Design review of a nanobody against RidA

The target is the enamine deaminase RidA from Pseudomonadota.

Target sequence: MTLQVFGTHPTVPLSAAVRAGDFIFLSGQVPFGPDGRLVGGDIETQTRQVLDNIRAALETAGAMLSDVVKATIWLTDPGDFARFNSVYGAYFDKAPPARSCVVSQLMVDACVEIEVIAYKPLPN

Starting nanobody, numbered sequentially rather than by an antibody scheme: EVQLVESGGGLVQPGGSLRLSCAASGVNLKGQNVGWFRQAPGKGREFVATHEVGNGKVRTNYADSVKGRFTISRDNAGNSVYLQMNSLRAEDTAVYYCLFQKVVNEELGYLRNYWGQGTQVTVSS

The two are predicted to dock like this:
Amino acid sequence: MTLQVFGTHPTVPLSAAVRAGDFIFLSGQVPFGPDGRLVGGDIETQTRQVLDNIRAALETAGAMLSDVVKATIWLTDPGDFARFNSVYGAYFDKAPPARSCVVSQLMVDACVEIEVIAYKPLPN
Amino acid sequence: EVQLVESGGGLVQPGGSLRLSCAASGVNLKGQNVGWFRQAPGKGREFVATHEVGNGKVRTNYADSVKGRFTISRDNAGNSVYLQMNSLRAEDTAVYYCLFQKVVNEELGYLRNYWGQGTQVTVSS
């Protein structure tokens, strides 16, 4: 089995996504906007940006949000959970992935970070 | 503004060859991640070939379905990326997209994707 890596960074030791067989593992995403700055705002705004970032990273690995089977969420404030869920649910509205959601500090000044694993068999 | 313009697509018979080109403007491709992706009708966009620069190394990656048949290359002086496609098969029929990933943040290593408009490749007997 050969690992395929996507979105390597010149100086930071990470890949945006790694494919191992049928599974694709994404680096945790924070709400960086198109200019590379955190978007700020409330949990709903930040969650949309994070999920859009996840969609973009999945695209480079040939996958979509509907291929996600596991999500891990770090929130900085348990009071954000209900509003987080409202946005999250709109992105995963059919068969939501298995999920862990916990409270934690983040390495950046943001309210949310999300890591996903996708299942996408390669076409034969 | 960053612009990527693909060219070189067309209609070709099975076993034939095509060379795709992607000309970039508004950005310097040297030292940056670049690649080729394709999307067949009714399918998601799929990885074809990439040049990945990271961790002090340059990696060239190919999808298994194209290894030995396709070659990605770049011309840094001409600010262009190429895909040489040999031994084409009907299943290679797709719109082919050029990808450039711009470094936009050094703190946690974020990259922004820029896509070209696509060029159609049709392999038909």

All structures and binding outcomes here are computed predictions, and none has been measured.

The predicted interaction between the target and the nanobody's Leu111→Gly variant suffers badly. In the starting design, this CDR3 leucine rests against target Gly7 and His9, while the variant cannot be placed on the target with confidence. Glycine removes the side chain and frees the backbone, so lost packing and a looser loop are both plausible causes. The starting design remains the template, the best design so far and the one on which the next candidate is built.

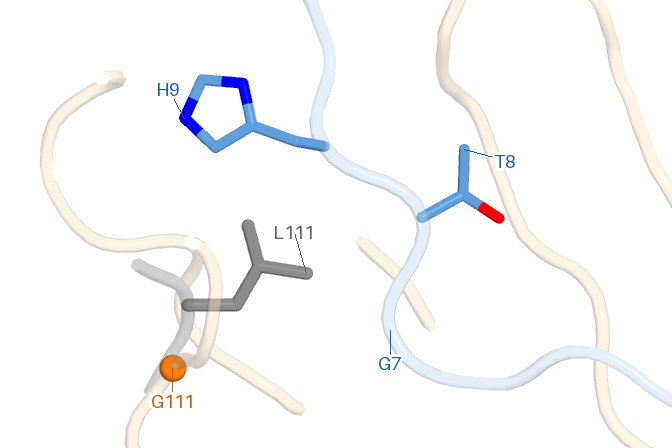
Leu111→Gly beside target Gly7, Thr8 and His9, with the old side chain in gray, the new residue in orange and the target in blue. Throughout, dashed lines are the polar contacts of just the one model drawn; only those that persist from model to model count as bonds in the text.

The short version for Asn55→Leu is that binding is likely better. The CDR2 asparagine only grazes the target loop between His9 and Leu14. Leucine lies against target Thr11 and Pro13, and its backbone forms a hydrogen bond with that of Pro10. A nonpolar side chain probably suits this proline-rich surface and helps the two loops settle together. This candidate becomes the template.

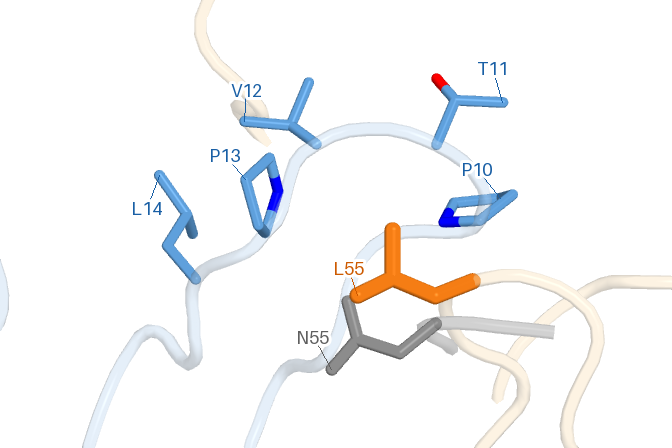
Asn55→Leu along the target loop from Pro10 to Leu14.

The Gly54→Val variant's affinity is estimated to be far lower than the template's. Gly54, in CDR2, makes only faint contact with target Thr8, His9 and Pro10, and with valine no reliable bound arrangement emerges. Valine branches right beside the backbone and may not fit the local loop shape, although the contacts cannot confirm this. Glycine stays.

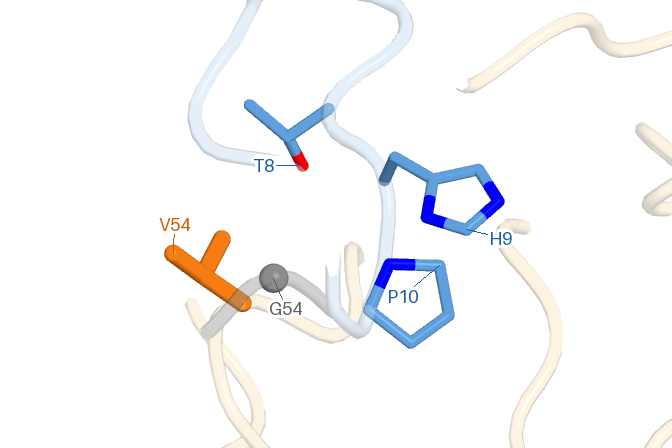
Gly54→Val near target Thr8, His9 and Pro10.

Carrying Leu99→Ile and Leu108→Phe, both in CDR3, the binder is essentially unchanged in predicted binding. Either residue at position 99 just brushes target Thr60. Phe108 keeps the leucine's contacts with target Phe32 and Val108 and also reaches target Met107. That wider hydrophobic contact brings no net benefit in this pairing, and the template is kept.

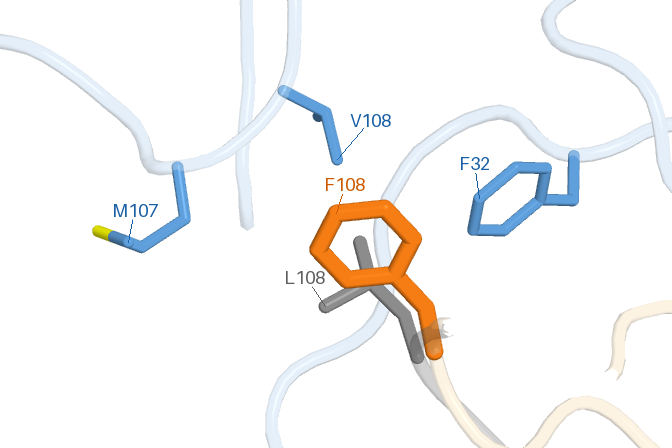
Leu108→Phe among target Phe32, Met107 and Val108.

After Val104→Met and Tyr110→Thr in CDR3, the binder is expected to lose affinity relative to the template. Met104 adds target Asp35 to the valine's contact with Gly36, and binder Arg112 gains a hydrogen bond to the backbone of target Pro34. Thr110 still touches target Phe32, as the tyrosine does. A small polar side chain may cover that ring less well than an aromatic one, but the effects of the two mutations cannot be separated. Neither is carried forward.

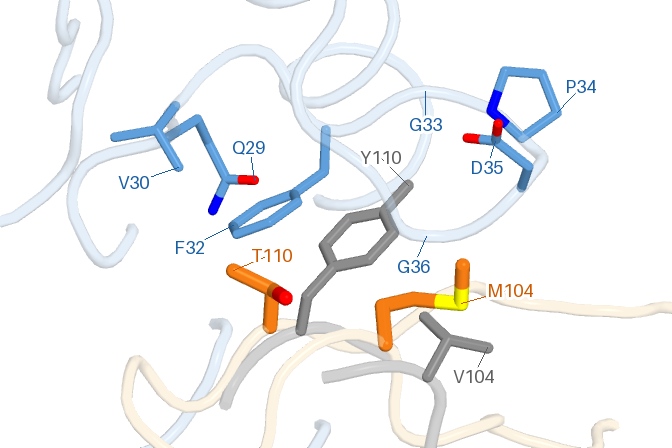
Tyr110→Thr and Val104→Met with target Gln29, Val30 and the stretch from Phe32 to Gly36.

Glu52→Asp makes predicted binding weaker. The CDR2 glutamate lies against target Phe6 and hydrogen bonds to the backbones of Gly7 and Thr8, as well as to the Thr8 side chain. Aspartate keeps only the backbone bonds. Elsewhere, binder Asn105 loses its bond to target Gly36, while binder Leu108 reaches target Met107 and binder Arg112 bonds to the target Pro34 backbone. Aspartate has the same charge but is one carbon shorter, so reach is the likely issue. Glu52 is retained.

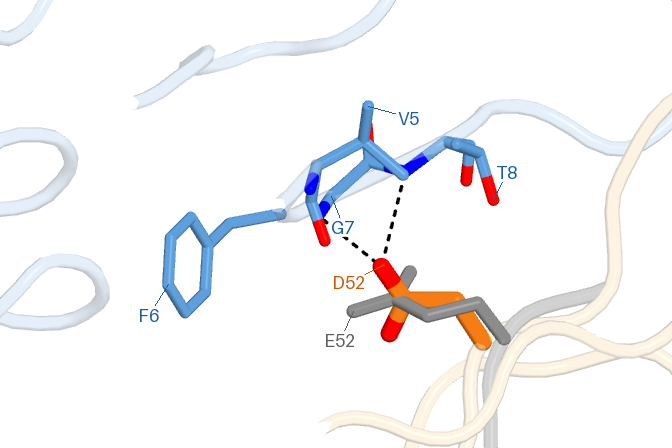
Glu52→Asp facing target Val5, Phe6, Gly7 and Thr8.

With Leu55→Asp and Arg112→Met, the modelled interaction suffers heavily. Asp55 preserves the backbone bond to target Pro10 but gives up the packing against Thr11 and Pro13. Met112, in CDR3, touches target Gly33 as well as Pro34. Other CDR3 residues gain some packing, while binder Asn105 loses its bond to target Gly36. A charge beside the largely nonpolar proline loop could be costly, though removing the arginine may also contribute. The candidate is dropped.

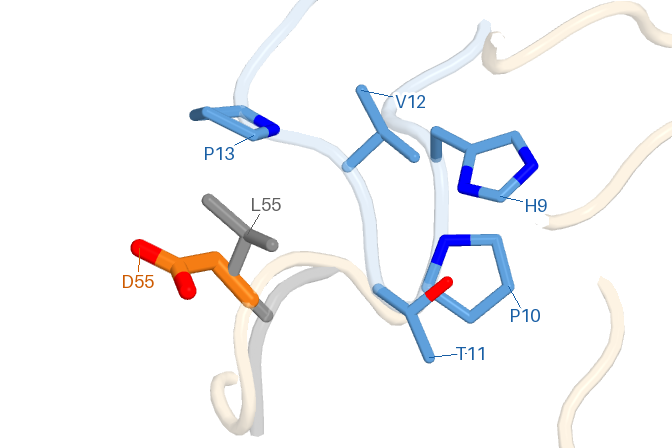
Leu55→Asp beside the target loop from His9 to Pro13.

For Glu106→Gln, the short version is likely worse binding. Both side chains at this CDR3 position only skim target His9, Thr11 and Val12, so the contacts do not explain the result. The mutation removes a negative charge with little change in size, which suggests a longer-range electrostatic effect or an influence on loop shape. The template keeps Glu106.

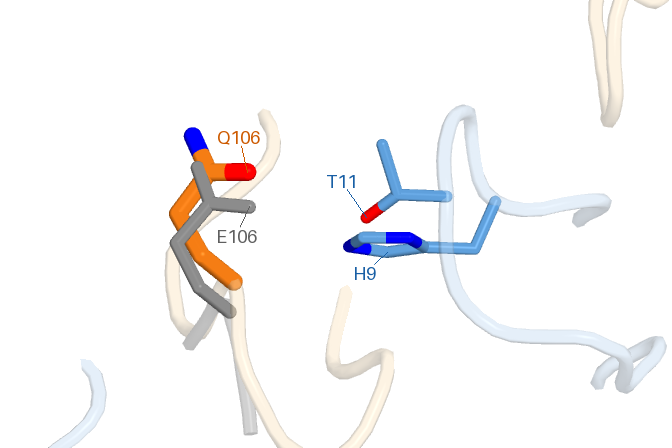
Glu106→Gln near target His9 and Thr11.

The Val104→Ala variant's estimated affinity falls below the template's. Valine sits against target Gly36, whereas alanine scarcely reaches it or Asp35. Glycine leaves the target backbone exposed, and valine's methyl groups may be useful in covering it. New contacts from binder Leu99 to target Thr60 and from binder Arg112 to the target Pro34 backbone do not make up the difference, and valine stays.

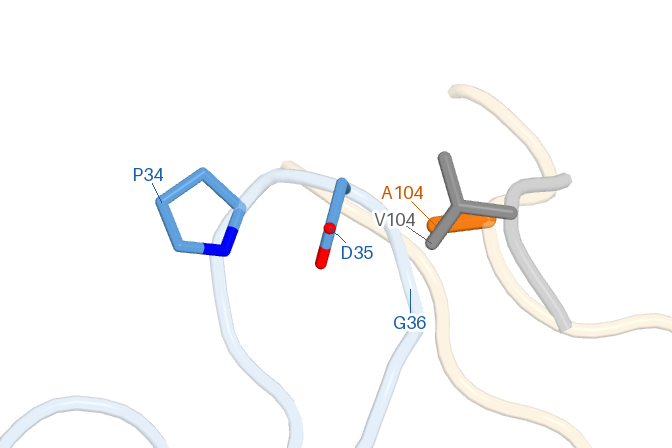
Val104→Ala opposite target Pro34, Asp35 and Gly36.

Carrying Gly54→Tyr and Leu55→Asn, the binder is predicted to bind about as well as the template. Asn55 holds the backbone bond to target Pro10 but loses the packing on Thr11 and Pro13. Tyr54 now meets Pro13 instead, and binder Arg59 picks up target Val5. The tyrosine may be replacing some of what the leucine supplies. Position 54 can evidently accept a large side chain, at least next to asparagine, so size alone is unlikely to explain the valine result there. The template is unchanged.

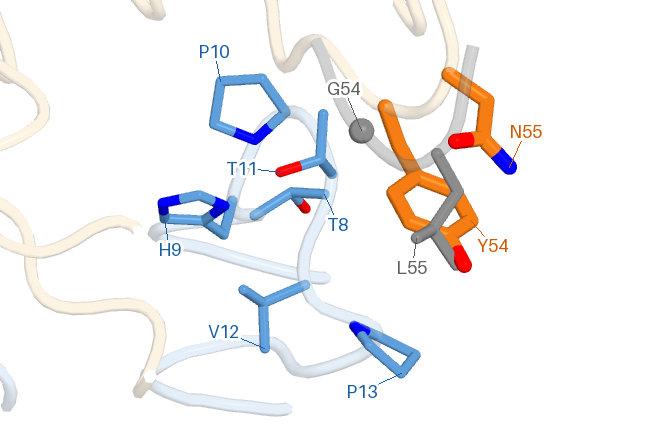
Gly54→Tyr and Leu55→Asn along the target loop from Thr8 to Pro13.

After Val104→His, the binder shows a computed loss in affinity. Histidine keeps the contact with target Gly36, adds Asp35 and hydrogen bonds to the backbones of Pro34 and Gly36. Binder Arg59 also reaches target Val5, and binder Trp115 bonds to target Glu59. These added contacts do not account for the loss. One possibility is that drawing a polar ring out of water costs more than its bonds return. Read alongside the alanine and methionine candidates, the result suggests that valine's size and shape suit this site, and it is kept.

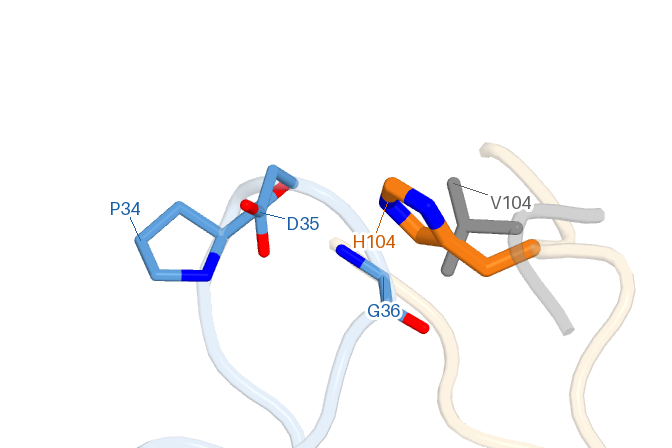
Val104→His opposite target Pro34, Asp35 and Gly36.

Together, Leu108→Phe and Tyr110→Phe make predicted binding stronger. Phe108 again adds target Met107 to its contacts with target Phe32 and Val108. Phe110 stays on Phe32 and also meets target Asn53, while binder Leu99 and Asn105 gain packing against target Thr60 and Gly36, respectively. Two nonpolar rings plausibly fit well around Phe32. Since Phe108 brings no gain when paired with Ile99, removing the tyrosine hydroxyl may matter, but neither mutation is tested alone. Both enter the template.

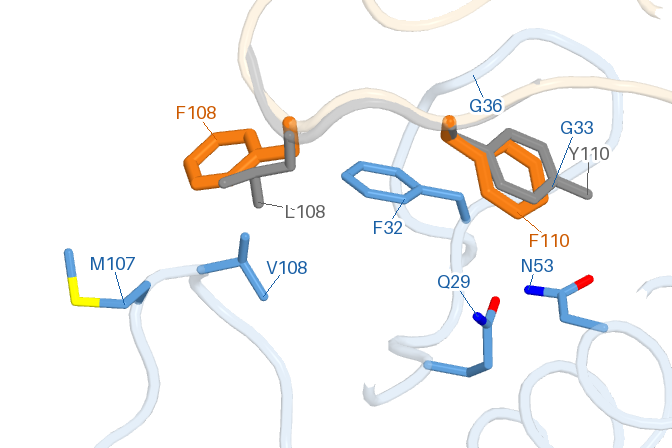
Leu108→Phe and Tyr110→Phe with target residues including Phe32, Asn53, Met107 and Val108.

The predicted interaction suffers severely in the candidate with Gly56→Tyr and Asn105→Lys. In the template, Gly56 in CDR2 lies at the fringe of target Pro10, while Asn105 in CDR3 fits against target Phe32 and Gly36 and bonds to the Gly36 backbone. The candidate yields no trustworthy complex to inspect. A long, charged lysine may disrupt the asparagine's site, or tyrosine may distort CDR2. Both mutations are discarded.

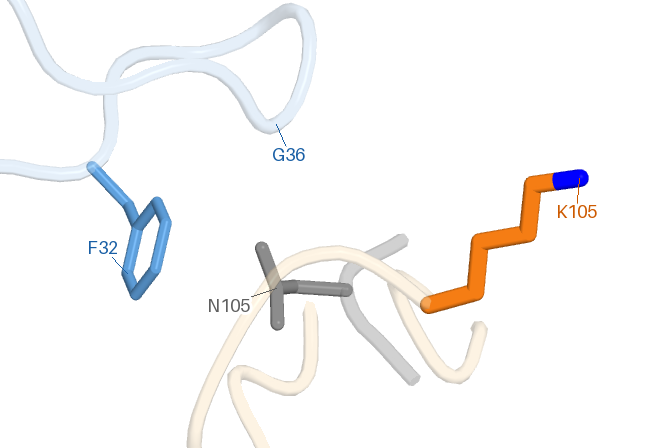
Asn105→Lys near target Phe32 and Gly36.

In short, Leu55→Asn with Arg112→Tyr likely leaves binding unchanged. Asn55 again keeps the backbone bond to target Pro10 without the packing on Thr11 and Pro13, and Tyr112 rests on target Pro34 as arginine does. Binder Asn105 and Leu111 gain contacts with target His9, and binder Trp115 bonds to target Glu59. These gains, or the tyrosine itself, may offset the missing leucine. The template stands.

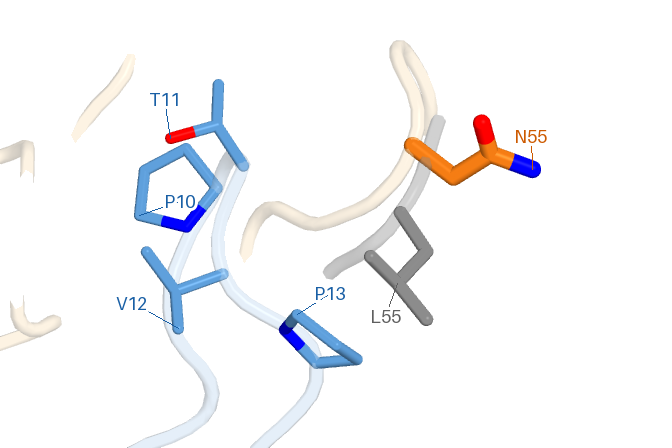
Leu55→Asn beside target Pro10, Thr11, Val12 and Pro13.

The Phe110→Ile variant's affinity is estimated to be lower than the template's. Isoleucine still touches target Phe32 but no longer reaches target Asn53. Packing is also lost between binder Phe108 and target Met107, binder Asn105 and target Gly36, and binder Leu99 and target Thr60, although CDR3 gains hydrogen bonds to target Gly7 and His9. Hydrophobicity alone seems insufficient here, and the longer, flat ring may help seat its neighbors. Phe110 stays.

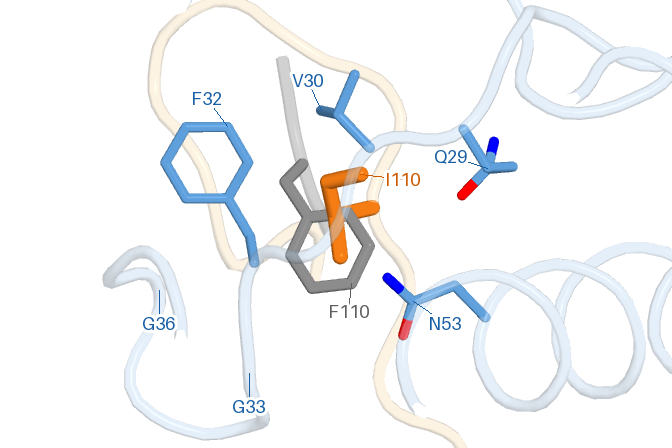
Phe110→Ile with target residues including Gln29, Phe32 and Asn53.

Carrying Leu55→Met, the binder is about level with the template in modelled binding. Methionine reproduces the leucine's backbone bond to target Pro10 and its packing against Thr11 and Pro13. This supports the idea that the site takes a nonpolar side chain of roughly this size without demanding one exact shape. Leucine is retained.

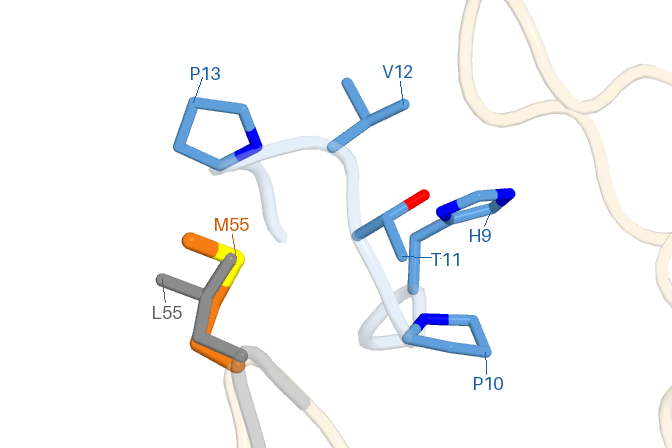
Leu55→Met beside the target loop from His9 to Pro13.

After Phe108→Met, the binder is expected to lose affinity relative to the template. Methionine keeps the contacts with target Phe32 and Val108 but loses target Met107. A flexible chain probably fills this patch less well than a ring, at least alongside Phe110. The preference may depend on that neighbor, given the even result for the earlier candidate with Phe108, Ile99 and Tyr110. The mutation is not adopted.

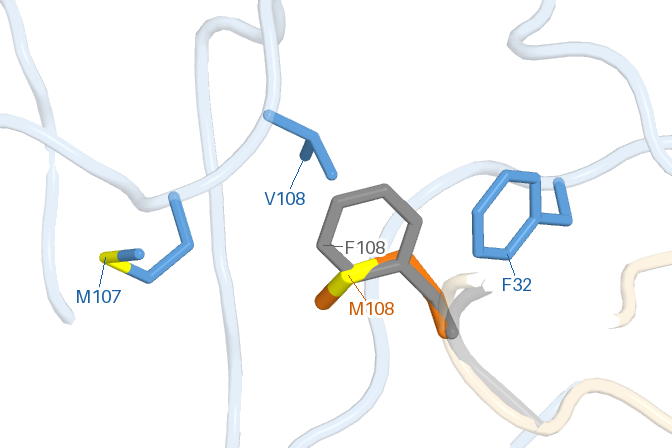
Phe108→Met among target Phe32, Met107 and Val108.

The best design overall is the template carrying Asn55→Leu, Leu108→Phe and Tyr110→Phe. Its predicted binding is far better than that of the starting nanobody, and its interface is modelled with moderate confidence.

Final sequence: EVQLVESGGGLVQPGGSLRLSCAASGVNLKGQNVGWFRQAPGKGREFVATHEVGLGKVRTNYADSVKGRFTISRDNAGNSVYLQMNSLRAEDTAVYYCLFQKVVNEEFGFLRNYWGQGTQVTVSS

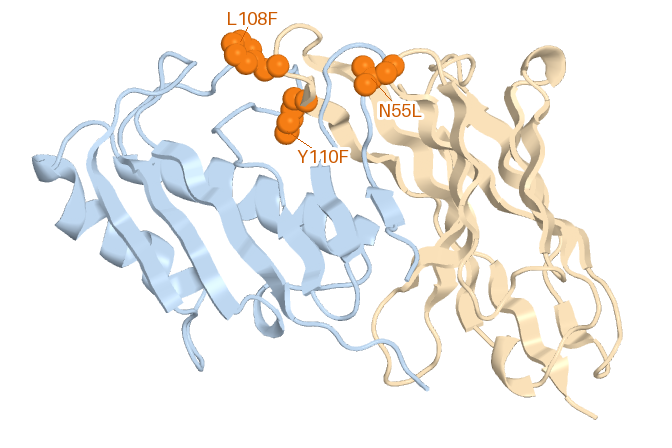
The whole final complex, with the target in pale blue, the binder in pale orange and the side chains that differ from the start as orange spheres.

The predictions favor a binder that holds both the target stretch from Phe6 to Pro13 and the surface around target Phe32. On the first, they favor the full reach of glutamate at binder position 52 for bonding to target Gly7 and Thr8, leucine at 111 against target Gly7, and leucine or methionine at 55 against target Thr11 and Pro13. On the second, they favor phenylalanines at binder positions 108 and 110 together, with a compact valine at 104 against target Gly36. Binder Glu106 is worth keeping despite its slight contact, as is Asn105, though the evidence there comes from a paired mutation. Binder Phe37, Arg45, Asn113 and Trp115 meet the target helix bearing Ala56, Glu59 and Thr60, and binder Asn33, Phe47 and Val103 add to the hold on the first stretch, but these positions are untested.

The predictions argue against shortening binder residues 52, 104 or 111, placing valine at 54 or histidine at 104, and replacing the rings at 108 and 110 with nonaromatic side chains. Asp55 with Met112 and Tyr56 with Lys105 are strongly disfavored as pairs. Extra contacts alone are a poor guide on this target, since several candidates gain hydrogen bonds and still lose predicted affinity.